# Substitutions in an antibody against a DUF302 protein

The target was a bacterial DUF302 domain-containing protein.

Target sequence: MNQLYVREAQGSVDVTGLRLEAAVQAHKFGVIGVIDLKGKMAEKGVAFDNECRIFEVCNPVRAKQVLTKDMRIATALPCRIAVYEEGGKVKVATLLPTETLRLFAVPELEPVAQEIETEIKAMIDEATRG

Starting antibody Fv, numbered sequentially along each chain: VH: EVQLVESGGGLVKPGGSLKLSCTASGFTFSDHEMSWVRQTPEKRLEWVAFISTHGTSKYYPDTVKGRFTISRDNAENTLYLQMSSLKSEDTAIYYCARTKHLLFQYWGLGTTLTVSS VL: DIQMTQSPSSLSASLGGRVTITCKASQDVQKVLAWYQHKPGKGPRLLIHYASILQPGIPSRFSGSGSGRDYSFSISNLEPEDVATYYCLQVDKGHSFGAGTKLELK

Co-folded model of the target and the binder:
Amino acid sequence: MNQLYVREAQGSVDVTGLRLEAAVQAHKFGVIGVIDLKGKMAEKGVAFDNECRIFEVCNPVRAKQVLTKDMRIATALPCRIAVYEEGGKVKVATLLPTETLRLFAVPELEPVAQEIETEIKAMIDEATRG
Amino acid sequence: EVQLVESGGGLVKPGGSLKLSCTASGFTFSDHEMSWVRQTPEKRLEWVAFISTHGTSKYYPDTVKGRFTISRDNAENTLYLQMSSLKSEDTAIYYCARTKHLLFQYWGLGTTLTVSS
Amino acid sequence: DIQMTQSPSSLSASLGGRVTITCKASQDVQKVLAWYQHKPGKGPRLLIHYASILQPGIPSRFSGSGSGRDYSFSISNLEPEDVATYYCLQVDKGHSFGAGTKLELK
């Protein structure tokens, strides 16, 4: 899909998550939360065979830049990076920030969206390189 | 603020069984992976068991696989380690650890297991 | 299994000095390596993860570096509270601790 950035990881979901958090920190973003979807489904009695973890990442300066322009963009924050098992492989994926922000029709934010996207892609590449 | 309190250690004969407990407070227990790590009399550290947030994944090293079972009760904020077929090599201080991405971020003070004749 | 060779097994250094401890992995562990401090009667304390990233609240006189198979941990401006045993841990492929380094002041 042209709206996603997807890379295959070299290690387990746990090792990939560790590398992703290190990459997020190196890019001056923070990890606000990590959601264990397999565990959350099991808590409600729903079995699911694949690990799937959602990393919520944020940079406060970037968040301020976009929210100052349009508070509705809060519905697309924080940026989310998924680390999951699929077809016997571990993958890391995100929705492209440029595609997400385009939904709000604020064209003056395109340069900011591109800068965020460049950072997120670099984080994913660092977490997945072999 | 994060507190992990292990209990249930003691003296056991080879071949015996024992169950360790760890009570957690100061954080949302069900949001965190947990592990057991032990320190041998020779002061070596060894990972013993891992459990995911809701128990859907459990991992053990070969040295204890089939003899030890990790479990958790998220309603009681308690982690367990059921040990059976104990050997003298299992003599150690056993630590409960809050785990993130396989790293042991917060540890308890430990509980001592001694396996001897 | 990955073997971690930690050196030295013990060392003694003066207050205000600097020490360096090394860990060598039997295989590339891609910086997925942590350093722990352990004092008697307490649980170990995580100091550094991913070879060089300090945990929150850890003084900057602690540092780590390395890549591949070769990793170093240093303490500068040694203080009395730094007396402890230090361990490396790799988690890239299973869990492997180094054998530990006992640090004493003198």

All structures here were predicted, and every statement about binding was computed from them rather than measured.

## The heavy-chain CDR-H3 loop

The first design carried heavy-chain H101W and was expected to be a stronger binder than the starting antibody. His101 had rested against target Gly17, Leu18, Glu21 and Phe55, with a hydrogen bond to Glu21. Trp101 gave up Glu21, kept the others and also reached target Asp14, Val34 and Arg53.

The larger indole ring thus spanned a helix and the neighboring strands, and the surface it covered probably outweighed the lost hydrogen bond. CDR-H2 adjusted too: heavy-chain Thr53 and His54 lost their hydrogen bonds to target Asp36 and Glu43, and His54 traded target Gly39 for Ala42. This design became the template, the sequence on which further substitutions were made.

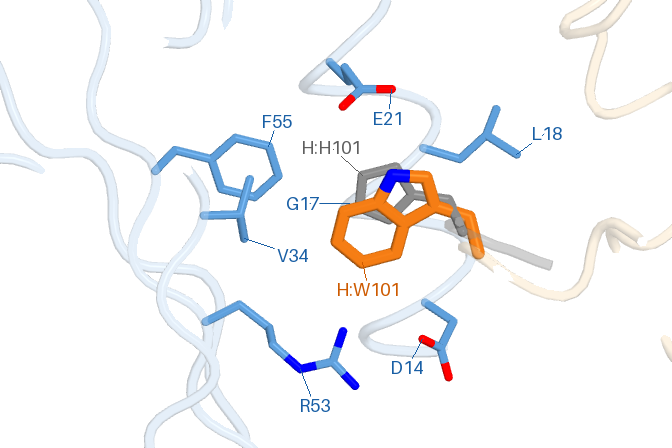
Heavy-chain H101W is shown with the old side chain in gray, the new one in orange and target residues, including Leu18, Glu21, Val34 and Phe55, in blue. The close-ups each come from a single predicted structure, whose polar contacts are dashed; the text follows the consensus of the predictions, so the two can differ.

## CDR-H1, CDR-H2 and the light-chain loops

Heavy-chain H54Y, together with light-chain V32A, was computed to be favorable. In CDR-H2, Tyr54 kept the histidine's contacts with target Ala42 and Glu43 and added Gly39. Glycine and alanine leave a shallow patch on a helix, which can suit a flat ring. In CDR-L1, Val32 had leaned on target Leu18 and Arg19, whereas the smaller Ala32 only grazed them.

Heavy-chain Thr53 regained its hydrogen bond to target Asp36, while heavy-chain Leu103 left target Leu18. The hydrogen bond to target Arg19 passed from light-chain Gln30 to the backbone of light-chain Val29. Neither substitution could be credited alone, and both entered the template.

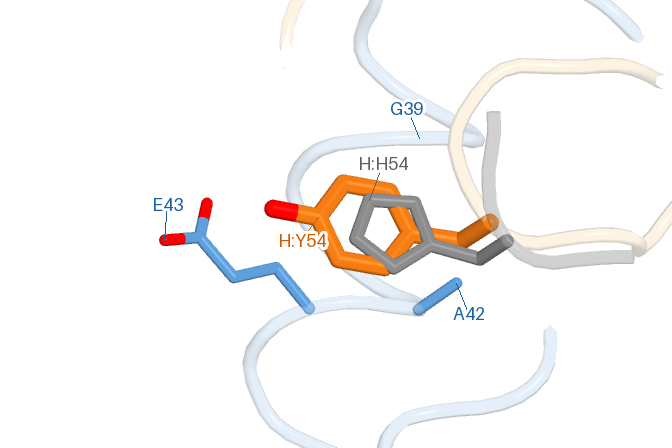
Heavy-chain H54Y is shown beside target Gly39, Ala42 and Glu43.

With heavy-chain E33D/T56V, predicted binding stayed about the same. Glu33 in CDR-H1 had formed a salt bridge with target Arg53. The shorter Asp33 lost it but remained near the like charge of target Asp14. In CDR-H2, Val56 settled against target Lys38, which Thr56 had only brushed. A loss and a gain may have cancelled, and the template was left unchanged.

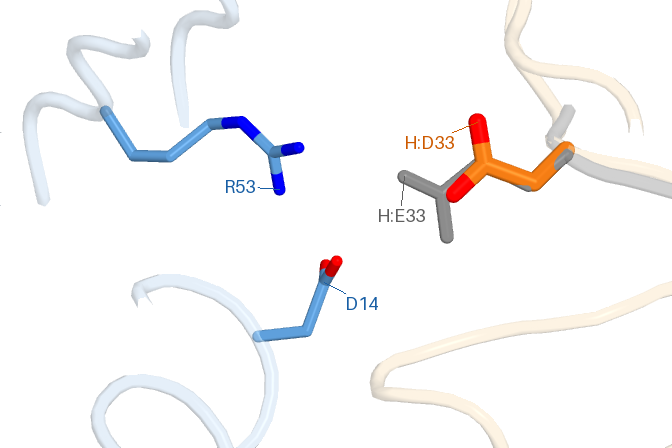
Heavy-chain E33D appears with target Asp14 and Arg53.

The design combining heavy-chain L102Y with light-chain Y50W was expected to be a far weaker binder. In the template, Leu102 of CDR-H3 lay against target Asp14, and Tyr50 of CDR-L2 against target Arg19 and Ala22. The altered antibody could not be placed reliably on the target, so its contacts were unknown. Both side chains had grown, making crowding a possible cause. The pair was dropped.

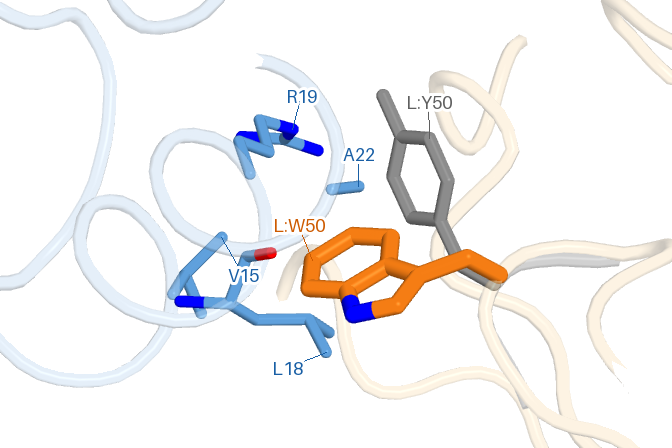
Light-chain Y50W is laid onto the template's pose, near target Val15, Leu18, Arg19 and Ala22.

Light-chain V29Y/V91F was computed to be strongly unfavorable. Val29 in CDR-L1 had bonded to target Arg19 through its backbone, and Val91 in CDR-L3 had only skimmed target Val15 and Leu18. No trustworthy model of the new complex emerged, and neither substitution was kept. A side chain that makes little contact with the target does not necessarily have room to grow, and either ring might have disturbed the antibody's own loops.

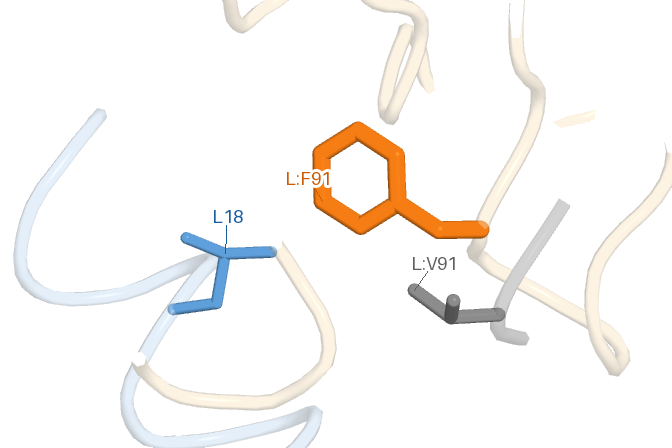
Light-chain V91F is drawn next to target Leu18.

Pairing heavy-chain T56A with light-chain V29I gave a design expected to be a stronger binder. Little changed at either site: Ala56, like the threonine, scarcely met target Lys38 and Ala42, and Ile29 preserved the backbone hydrogen bond to target Arg19.

Elsewhere in the heavy chain, Ser57 gained a hydrogen bond to target Lys38. However, Thr53 lost its bond to target Asp36, Tyr54 drew away from target Gly39, and Glu33 came near the like charge of target Asp36. These mixed shifts did not clearly explain the gain. Both substitutions joined the template.

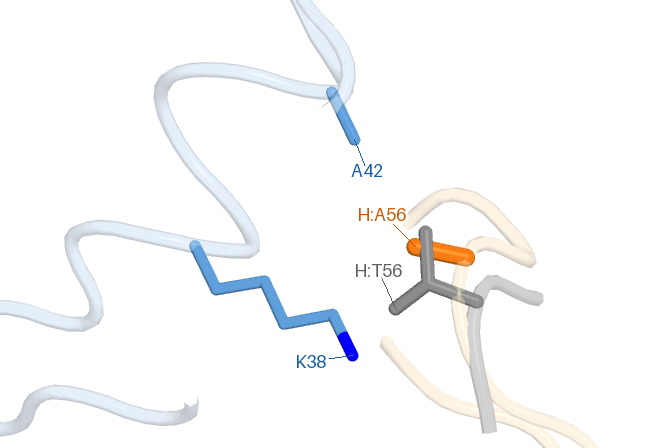
Heavy-chain T56A is shown with target Lys38 and Ala42.

Heavy-chain Y54T with light-chain I29F was computed to be highly unfavorable. Thr54 still met target Glu43 but exchanged Ala42 for Gly39. Phe29 made no lasting contact, so the backbone hydrogen bond to target Arg19 was gone. Because phenylalanine has the same backbone as isoleucine, that loss suggested a shift in the loop.

Heavy-chain Tyr59 gained a hydrogen bond to target Glu51, and heavy-chain Glu33 was no longer close to target Asp36, but these changes evidently did not compensate. The template was retained.

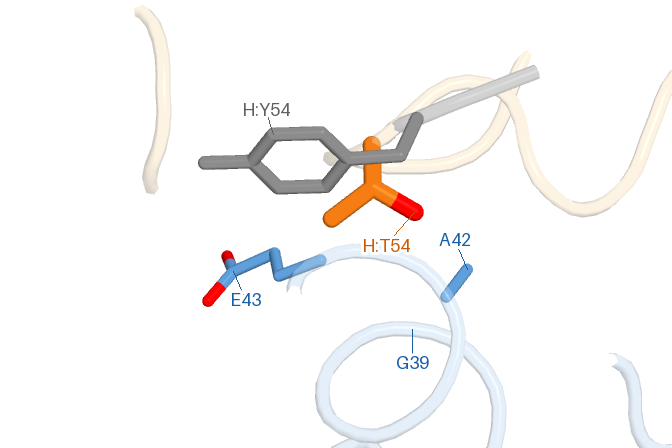
Heavy-chain Y54T appears alongside target Gly39, Ala42 and Glu43.

A weaker binder was expected from heavy-chain S57R/Y59F, both in CDR-H2. Ser57 had hydrogen-bonded to target Lys38 and Glu51. Arg57 formed salt bridges with target Asp14 and Glu51, but lost Lys38 and approached the positive charge of target Arg53. Phe59 lacked even the tyrosine's faint contact with Glu51. On a surface of mixed charge, new salt bridges may fail to repay nearby repulsion and the cost of confining a long side chain. The design was set aside.

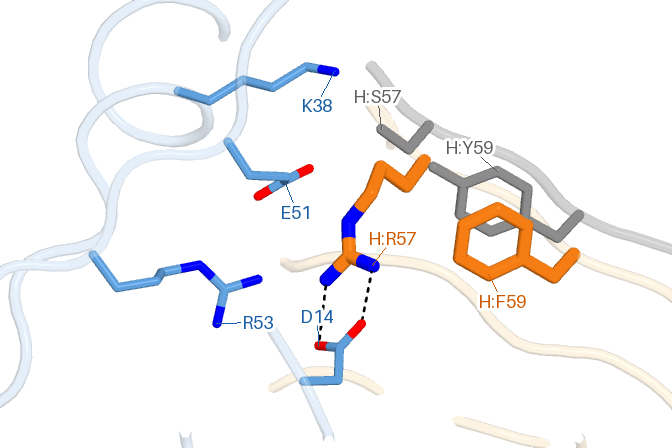
Heavy-chain S57R/Y59F is shown among target Asp14, Lys38, Glu51 and Arg53.

Heavy-chain Y54P plus light-chain Y50L was computed to be unfavorable. Pro54 touched target Gly39 as well as Ala42 and Glu43. Leu50 kept the tyrosine's contacts with target Leu18 and Arg19 but missed Ala22, which light-chain Ile53 also lost. Uncovering Ala22 may have been costly, or proline may have strained CDR-H2. The effects could not be separated, and neither substitution was carried forward.

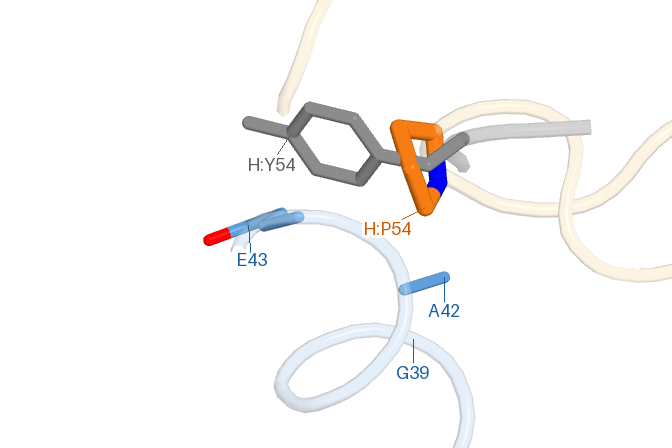
Heavy-chain Y54P is drawn with target Gly39, Ala42 and Glu43.

The light-chain A32M/Y50E design was expected to be a much weaker binder. The antibody was modelled in a different position on the target. Met32 lay against target Arg129, whereas Ala32 had lightly touched Val15, Leu18 and Arg19. Glu50 found no stable partner where tyrosine had covered target Leu18, Arg19 and Ala22. A carboxylate probably suited that partly nonpolar patch poorly, although the longer methionine could also have forced the move. The template stood.

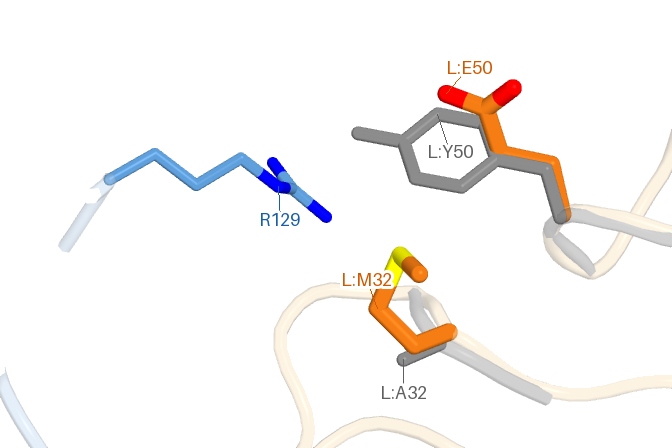
Light-chain A32M/Y50E is shown with target Arg129, the template being laid onto the new pose.

## Heavy-chain contacts with the target's charged residues

Heavy-chain S57T was computed to be roughly neutral. Threonine retained a hydroxyl group and made the same hydrogen bonds as serine, to target Lys38 and Glu51. Its extra methyl group seemed to be tolerated without adding anything, so Ser57 stayed in the template.

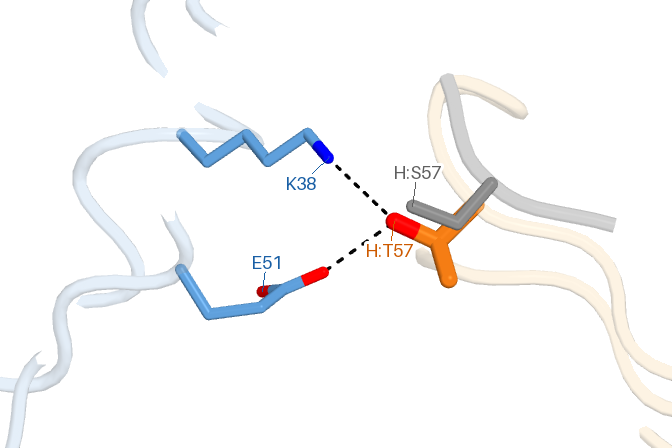
Heavy-chain S57T appears with target Lys38 and Glu51.

The design with heavy-chain L102H was expected to be a weaker binder. His102 lay against target Asp14, as leucine had, and added a hydrogen bond to it, while light-chain Ile53 lost touch with target Ala22. Polar groups must shed water to bond at an interface, so the new bond may have been worth less than the fit that leucine provided. Leucine was kept.

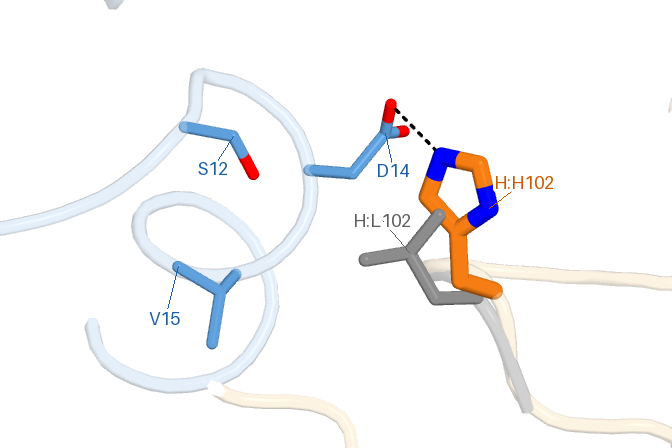
Heavy-chain L102H is shown near target Ser12, Asp14 and Val15.

Heavy-chain E33L was computed to be unfavorable. Leucine removed the negative charge near target Asp14 and Asp36, but also the salt bridge to target Arg53, and it hardly reached Asp14. Heavy-chain Leu102 picked up a contact with target Val15. The lost bridge was probably not the whole explanation, since E33D/T56V had lost it with no clear penalty. Either T56V had compensated or this site preferred an acidic side chain even without the bridge. Glu33 remained.

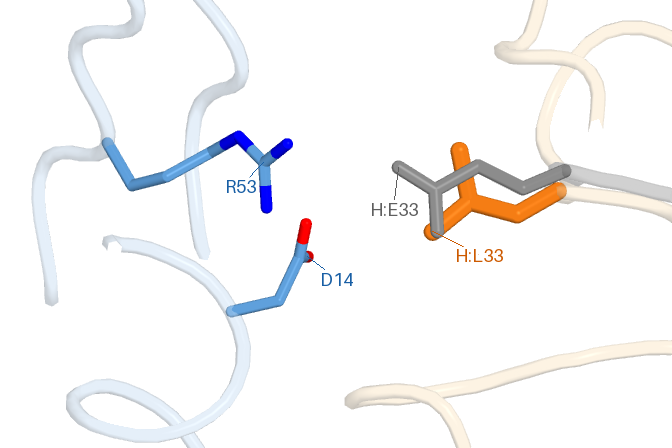
Heavy-chain E33L is drawn beside target Asp14 and Arg53.

From heavy-chain K100S, a weaker binder was expected. Lys100 in CDR-H3 had formed a salt bridge with target Glu21, whereas the short, uncharged serine made no persistent contact. With no other contacts changing, the missing charge pair was the likely cause, and the template kept its lysine.

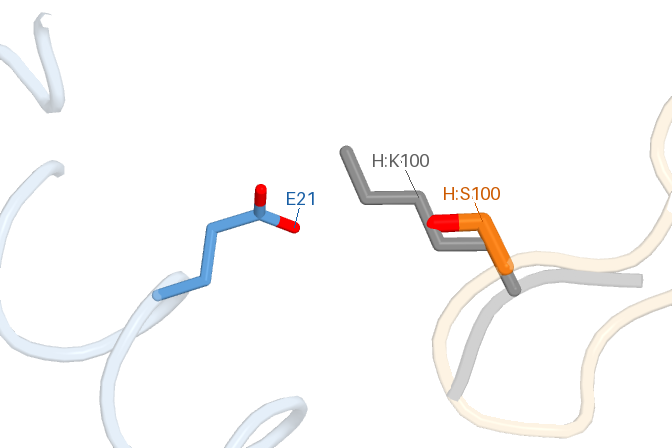
Heavy-chain K100S is shown with target Glu21.

Heavy-chain S57F was computed to be very unfavorable. The complex was too uncertain to show new contacts, but a phenylalanine side chain could not have replaced serine's hydrogen bonds to target Lys38 and Glu51. Taken with the threonine and arginine designs, this suggested a preference for a small hydroxyl-bearing residue. The substitution was discarded.

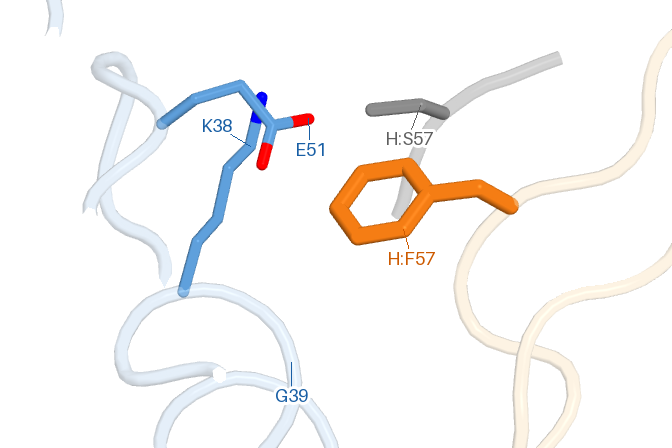
Heavy-chain S57F appears with target Lys38, Gly39 and Glu51.

## CDR-H3 together with CDR-L2 and CDR-H2

Combining heavy-chain L102F with light-chain Y50P produced a design expected to be a far weaker binder. Leu102 had met target Asp14, and Tyr50 had covered target Leu18, Arg19 and Ala22, but no dependable arrangement was found for their replacements. As with L102Y and Y50W, a bulky ring at heavy-chain position 102 coincided with loss of the light-chain tyrosine, so either could have been responsible. Neither was adopted.

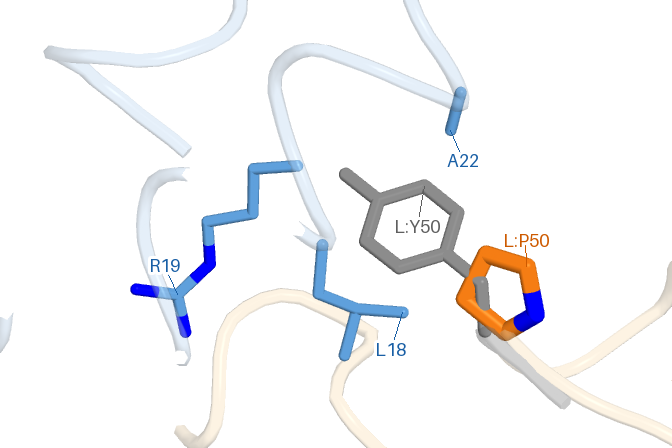
Light-chain Y50P is laid onto the template's pose, beside target Leu18, Arg19 and Ala22.

Heavy-chain S57T/L102I was computed to be strongly unfavorable. Thr57 kept the hydrogen bonds to target Lys38 and Glu51, and Ile102 still rested on target Asp14, so the contacts did not explain the result. Since S57T alone had been about neutral, suspicion fell on L102I, by itself or in combination. Isoleucine branches closer to the backbone than leucine and may have fitted the loop less well. The template was unchanged.

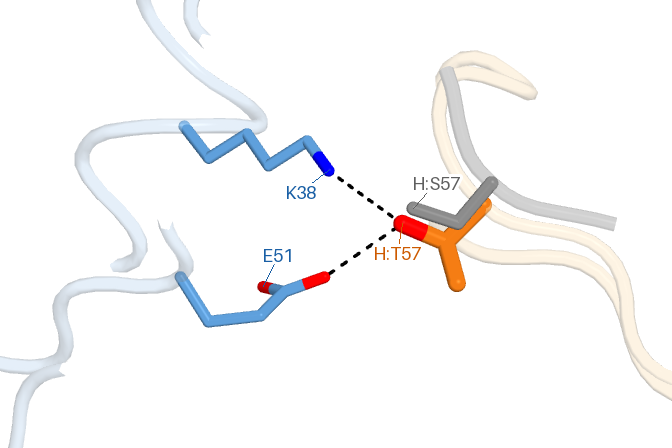
Heavy-chain S57T is drawn next to target Lys38 and Glu51.

## The interface as a whole

The best design overall carried heavy-chain H54Y/T56A/H101W and light-chain V29I/V32A. It was expected to be a far stronger binder than the starting antibody, and its interface was predicted with confidence.

Final design: VH: EVQLVESGGGLVKPGGSLKLSCTASGFTFSDHEMSWVRQTPEKRLEWVAFISTYGASKYYPDTVKGRFTISRDNAENTLYLQMSSLKSEDTAIYYCARTKWLLFQYWGLGTTLTVSS VL: DIQMTQSPSSLSASLGGRVTITCKASQDIQKALAWYQHKPGKGPRLLIHYASILQPGIPSRFSGSGSGRDYSFSISNLEPEDVATYYCLQVDKGHSFGAGTKLELK

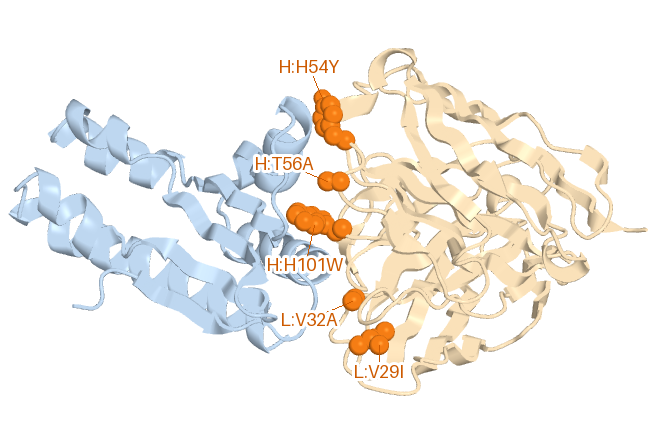
The final complex is shown with the target in pale blue, the antibody in pale orange and the side chains that differ from the start as orange spheres.

Against this target, the predictions favored a large aromatic residue at heavy-chain position 101, where tryptophan linked target Asp14, Gly17 and Leu18 on a helix with Val34, Arg53 and Phe55 on the strands. This was the only gain traced to a single substitution. Around it in the heavy chain, they favored a positive Lys100 for target Glu21, leucine at 102 against target Asp14, an acidic residue at 33 near target Arg53, and serine or threonine at 57 for target Lys38 and Glu51.

The support for other positions came from paired substitutions and was less certain. It pointed to heavy-chain Tyr54 over target Ala42 and Glu43, light-chain Tyr50 over target Leu18, Arg19 and Ala22, an aliphatic residue at light-chain 29, and small residues at light-chain 32 and heavy-chain 56. In the final model, target Arg19 was also held by the backbones of light-chain Ile29 and Gln30 and by a salt bridge from light-chain Asp92, while heavy-chain Leu103 rested on target Leu18.

The predictions argued against bulk at heavy-chain 57, removing the charge at heavy-chain 33 or 100, and aromatic rings at light-chain 29. Every design that replaced heavy-chain Leu102 or light-chain Tyr50 was expected to bind more weakly, even when the replacement was chemically similar or added a hydrogen bond.